Tuning a nanobody against a bacterial antitoxin

A tryptophan stands out on one helix of this bacterial antitoxin, with an isoleucine and a tyrosine nearby and acidic side chains farther along. This mostly helical surface is the target for a nanobody (VHH).

Target sequence: MAEVTIKIPDDIKDILGEINEMIYVEAVKEIARKKITYVQRRLKEMRKKIAIYEAKYGKSYGEFSQNVPDTLKGHDDWIEWSYLVDIADELAKKIEKLRFLIG

Starting nanobody: EVQLVESGGGLVQPGGSLRLSCAASGYTVSTNINGWYRQAPGKGREFVAAINRRGTTLYADSVKGRFTISRDNSKNTVYLQMNSLRAEDTAVYYCAAFVPYPEPRFYWGQGTQVTVSS

A model of the two together, with the target as the first chain:
Amino acid sequence: MAEVTIKIPDDIKDILGEINEMIYVEAVKEIARKKITYVQRRLKEMRKKIAIYEAKYGKSYGEFSQNVPDTLKGHDDWIEWSYLVDIADELAKKIEKLRFLIG
Amino acid sequence: EVQLVESGGGLVQPGGSLRLSCAASGYTVSTNINGWYRQAPGKGREFVAAINRRGTTLYADSVKGRFTISRDNSKNTVYLQMNSLRAEDTAVYYCAAFVPYPEPRFYWGQGTQVTVSS
């Protein structure tokens, strides 16, 4: 059993002290479930933008990065596509962590 | 607000070196993408170099092996080390940042002149 310390408002402190400790765990899980839905929507949006680049160049980001066209548009697209891939990866990892928290 | 302030431009002889600096504020260099562009008189804007969040770099073919982009996250500053300069490197150099939130947008500095002449 691990202990976690949280800061809570003084005006609800006494009430929380009278409640079963497991309610805090269930509250965290409920927040995590709502958060997963939001993060999944954001991830879908990022993947949609990535798919536009994949269609434009007919290749994955990894393949594109190995031989970026030496043009202004190619370089600008690399910049945006690079960022989208990084954000999608971070969101996917966040979903994994939130699913772990729920059990 | 995002601000980019370039410095380090000047007049240099062919084969010489310059180091450009870009002091950034209003965003964090390490969590965004930064780059350098240039524009010579009578020509369109040209990509020079970029560095992404993971530190991966991309260079225009015309500058590979001569220019190095880097950053100092503790100073929130981006650099362009320019070696073996040529007359064709003469241009106004612009620091750029790609900041995708809330809406994808490039931000630009006001530019610094680099002149390579005998």

All structures and binding outcomes here are computed, not measured. Residues are numbered sequentially along each chain, not by an antibody scheme. Each design is made from, and compared with, the best so far, called the parent.

What does L58D, in the nanobody's CDR2 loop, do? Result: Predicted affinity is far higher, and this design becomes the parent. The leucine rests against target Val68, His75 and Trp78. Aspartate stays against the valine and tryptophan and forms a hydrogen bond with the histidine, which probably suits a polar partner. Nanobody Ile33 and Ala50 also gain contacts, with target Ser82 and Trp78 respectively.

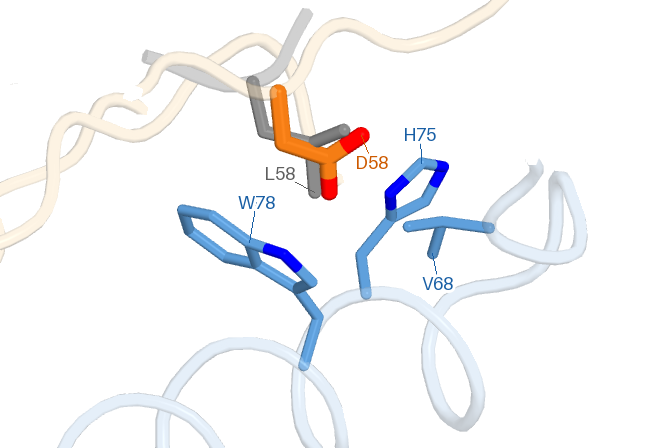
L58D beside target Val68, His75 and Trp78, with the old side chain gray, the new one orange and target residues blue. Throughout, dashed lines are the polar contacts of just the one model drawn; a bond that most other predictions lack is treated as absent in the text.

How does T56K, nearby in CDR2, fare? Result: Predicted binding is about the same, so the parent stays. Threonine and lysine both lie against target Trp78, and the added positive charge finds no new partner.

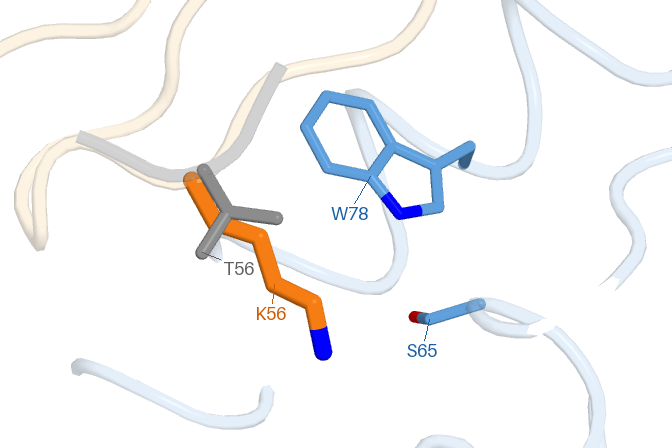
T56K with target Ser65 and Trp78.

What about T57I, at the next position? Result: Predicted affinity hardly changes, and the mutation is not kept. Either side chain only grazes target Trp78. Elsewhere, nanobody Asn52 gains a contact with target Ser82, while nanobody Phe98 loses one with target Glu80.

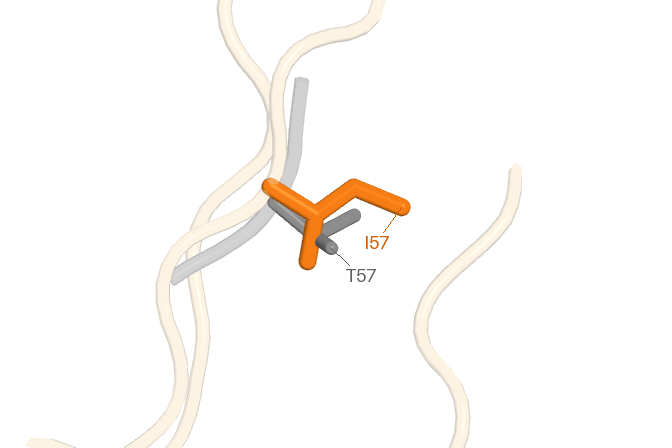
T57I, with no target residue close enough to be drawn.

What happens with D58P? Result: The design is predicted to bind far worse, and the aspartate stays. Proline still meets target Val68 and Trp78, but its side chain cannot hydrogen-bond to target His75. Nanobody Ile33 and Tyr37 also lose packing contacts. Both the missing bond and proline's constraint on the backbone may contribute.

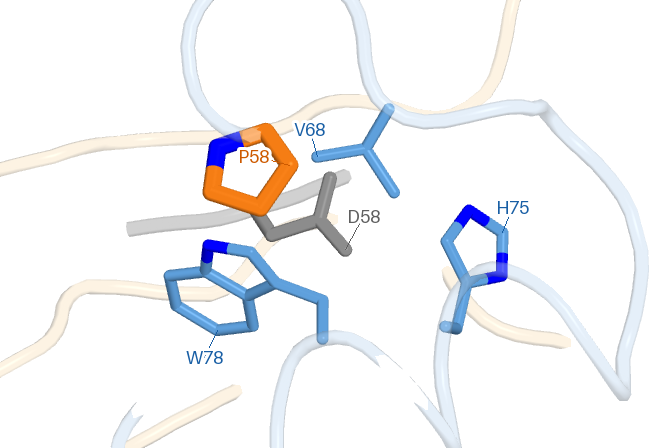
D58P with target Val68, His75 and Trp78.

How does CDR2 respond to N52F? Result: The mutation is predicted to impair binding greatly and is dropped. The asparagine sits against target Trp78, whereas the phenylalanine variant cannot be placed reliably on the target, leaving no new contacts to explain the loss.

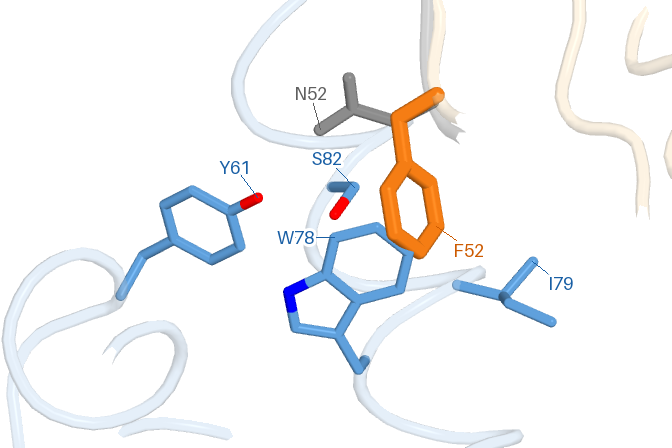
N52F laid onto the parent's pose, with target Tyr61, Trp78, Ile79 and Ser82.

What does P100L do in CDR3? Result: Predicted affinity is essentially level, and the parent is retained. Leucine takes over proline's contact with target Tyr83, exchanging one nonpolar surface for another.

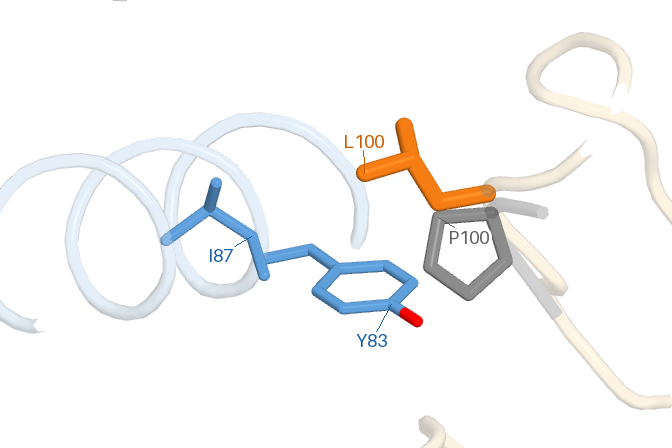
P100L with target Tyr83 and Ile87.

And P100Y, at the same position? Result: This design is predicted to bind better and becomes the parent. Tyrosine keeps the contact with target Tyr83 and extends to target Asp86, touching it and forming a hydrogen bond. That reach and polar tip, which proline and leucine lack, plausibly outweigh a lost salt bridge between nanobody Arg54 and target Asp89.

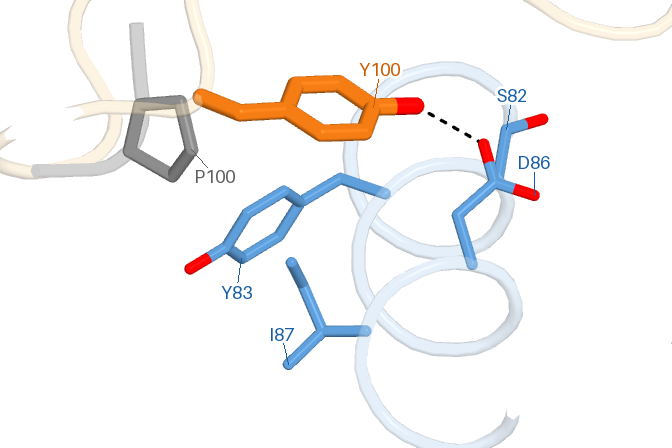
P100Y with target Ser82, Tyr83, Asp86 and Ile87.

What follows from F98D, also in CDR3? Result: Predicted affinity is far lower, so the phenylalanine stays. Its ring covers target Ile79 and Tyr83, and the variant has no dependable modelled position. A short, charged aspartate is probably a poor match for that largely nonpolar patch.

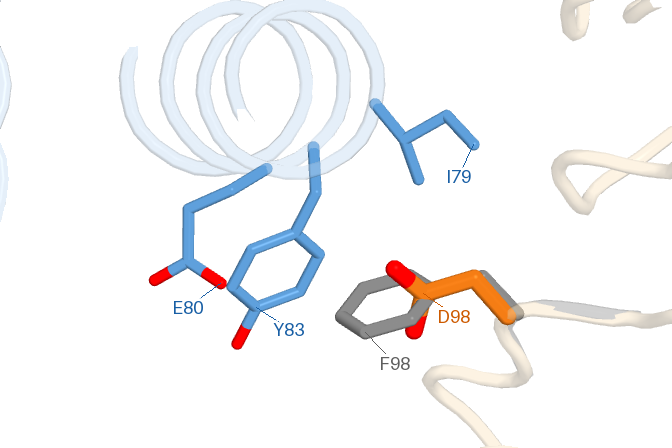
F98D laid onto the parent's pose, with target Ile79, Glu80 and Tyr83.

What does N52F do now that the parent carries Tyr100? Result: Predicted binding is about unchanged, and the mutation is not adopted. Here the asparagine hydrogen-bonds to target Tyr61 and touches Trp78. Phenylalanine gives up the bond but lies against target Trp78, Ile79 and Ser82, while nanobody Asp58 loses touch with target Val68. These changes may cancel. The contrast with the earlier N52F design shows that a mutation's predicted effect can depend on its parent.

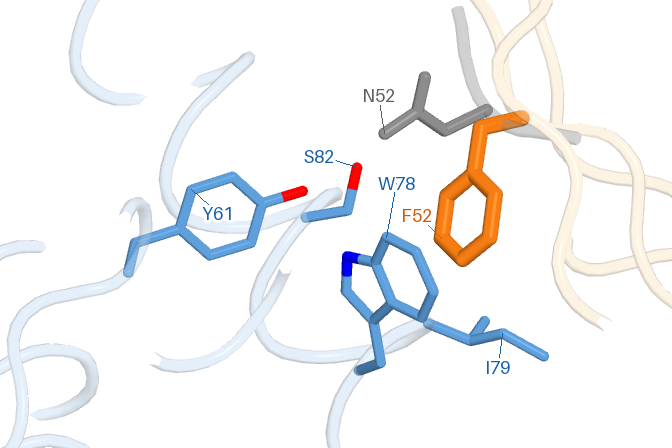
N52F with target Tyr61, Trp78, Ile79 and Ser82.

How does A50M, at the start of CDR2, fare? Result: It is predicted to improve binding and is carried forward. In this parent, alanine touches only target Ile79, while the longer, flexible methionine reaches Trp78 too. Fuller nonpolar packing is the likely benefit, even though nanobody framework residue Tyr37 loses its contact with target Leu72 and its hydrogen bond to target Asp76.

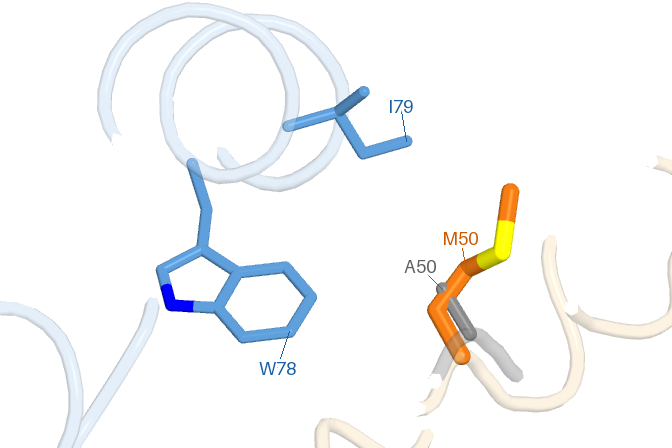
A50M with target Trp78 and Ile79.

What does N52Y do in this parent? Result: The design is predicted to bind far worse and is set aside. The asparagine now hydrogen-bonds to both target Tyr61 and Ser82 while touching Trp78. The tyrosine variant yields no trustworthy complex. Losing those bonds may matter, but bulk alone is an incomplete explanation, since one earlier parent tolerates phenylalanine.

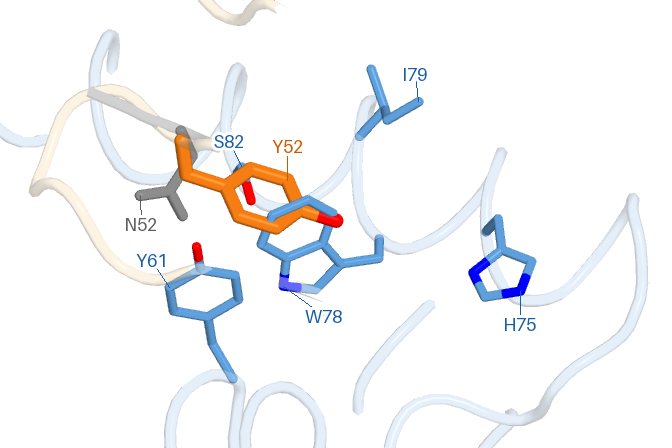
N52Y laid onto the parent's pose, with target Tyr61, His75, Trp78, Ile79 and Ser82.

What about R53H, next along CDR2? Result: Predicted affinity is much lower, and the arginine is retained. It forms salt bridges with target Asp86 and Glu90. The variant's placement is uncertain, but histidine, shorter and mostly uncharged, is unlikely to replace those bridges.

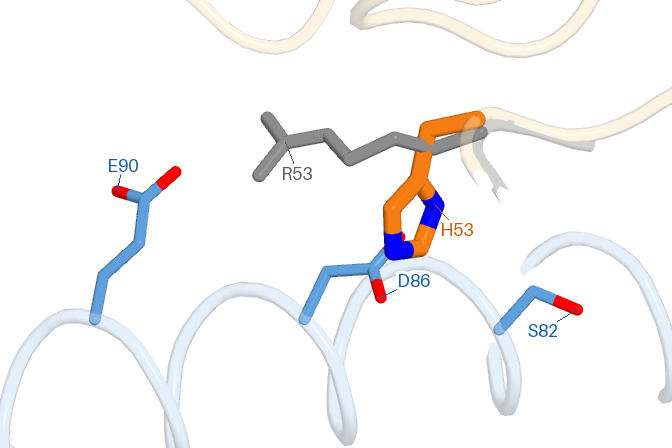
R53H laid onto the parent's pose, with target Ser82, Asp86 and Glu90.

What happens with M50Y? Result: The mutation is predicted to impair binding severely, so methionine stays. The nanobody shifts, and tyrosine touches and hydrogen-bonds to target Glu26 instead of covering Trp78 and Ile79. Nanobody Asn52 loses its bond to target Ser82, and nanobody Tyr101 its contact with target Ile87. The rigid ring may not fit where alanine and methionine do.

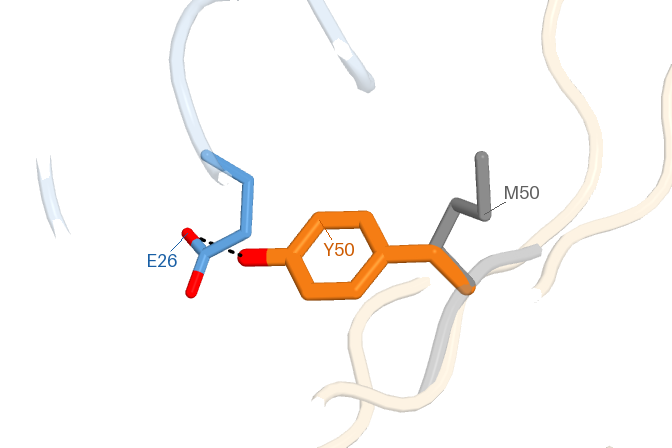
M50Y with target Glu26, the parent laid onto the new pose.

How does Y59L, at the far end of CDR2, compare? Result: Predicted binding is much the same, and the parent stands. Both side chains merely brush target His75, so there is probably little interaction to gain or lose in this exchange.

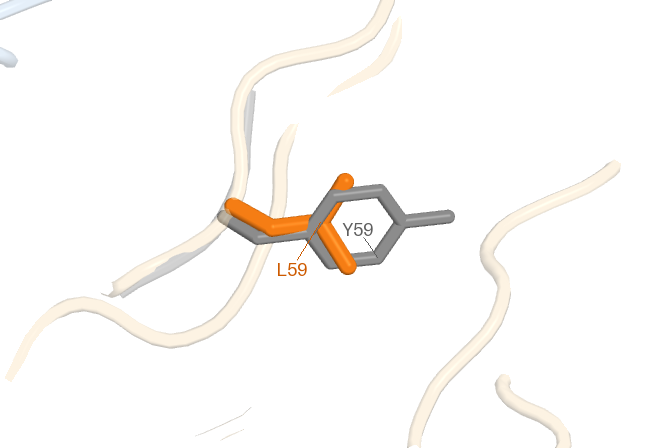
Y59L, with no target residue near enough to be drawn.

What does F106Y do in CDR3? Result: Predicted affinity stays about level, and the mutation is left out. Either ring rests on target Ile79, and the added hydroxyl makes no hydrogen bond to the target. Nanobody Met50 loses its contact with target Trp78, without an evident net cost.

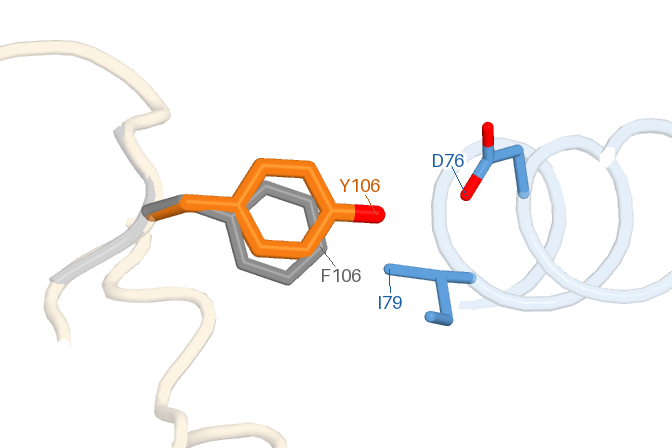
F106Y with target Asp76 and Ile79.

What follows from Y100P, which restores the starting residue? Result: The design is predicted to bind far worse, and tyrosine stays. The mutation removes the side chain that contacts target Tyr83 and hydrogen-bonds to target Asp86, and no reliable arrangement emerges. Earlier parents accommodate proline here alongside nanobody Ala50, so the size of the loss may depend on Met50, though the contacts do not show how.

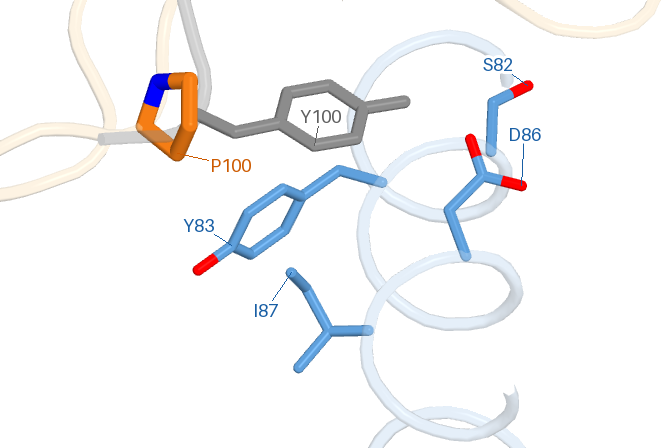
Y100P laid onto the parent's pose, with target Ser82, Tyr83, Asp86 and Ile87.

The best design overall is A50M/L58D/P100Y. It is predicted to bind far better than the starting nanobody, and its interface is modelled with confidence.

Final sequence: EVQLVESGGGLVQPGGSLRLSCAASGYTVSTNINGWYRQAPGKGREFVAMINRRGTTDYADSVKGRFTISRDNSKNTVYLQMNSLRAEDTAVYYCAAFVYYPEPRFYWGQGTQVTVSS

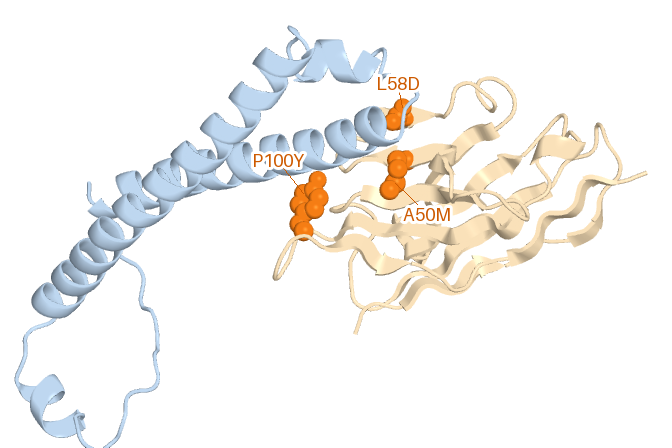
The whole final complex, with the target pale blue, the nanobody pale orange and side chains that differ from the start as orange spheres.

Against this target, the predictions favor nonpolar cover for its Trp78, Ile79 and Tyr83, bordered by matched polar groups. On the nanobody, that means a flexible methionine at position 50 and a phenylalanine at 98 for packing, an aspartate at 58 to bond with target His75, and a tyrosine at 100 to span target Tyr83 and Asp86. Nanobody Arg53 supplies a long, positive side chain for target Asp86 and Glu90, while the compact nanobody Asn52 bonds to target Tyr61 and Ser82.

The predictions argue against proline at nanobody position 58, a return to proline at 100, aspartate at 98, histidine at 53 and tyrosine at 50. Aromatic rings at 52 are neutral at best and otherwise very costly. The substitutions tried at 56, 57, 59 and 106 leave predicted binding about where it is.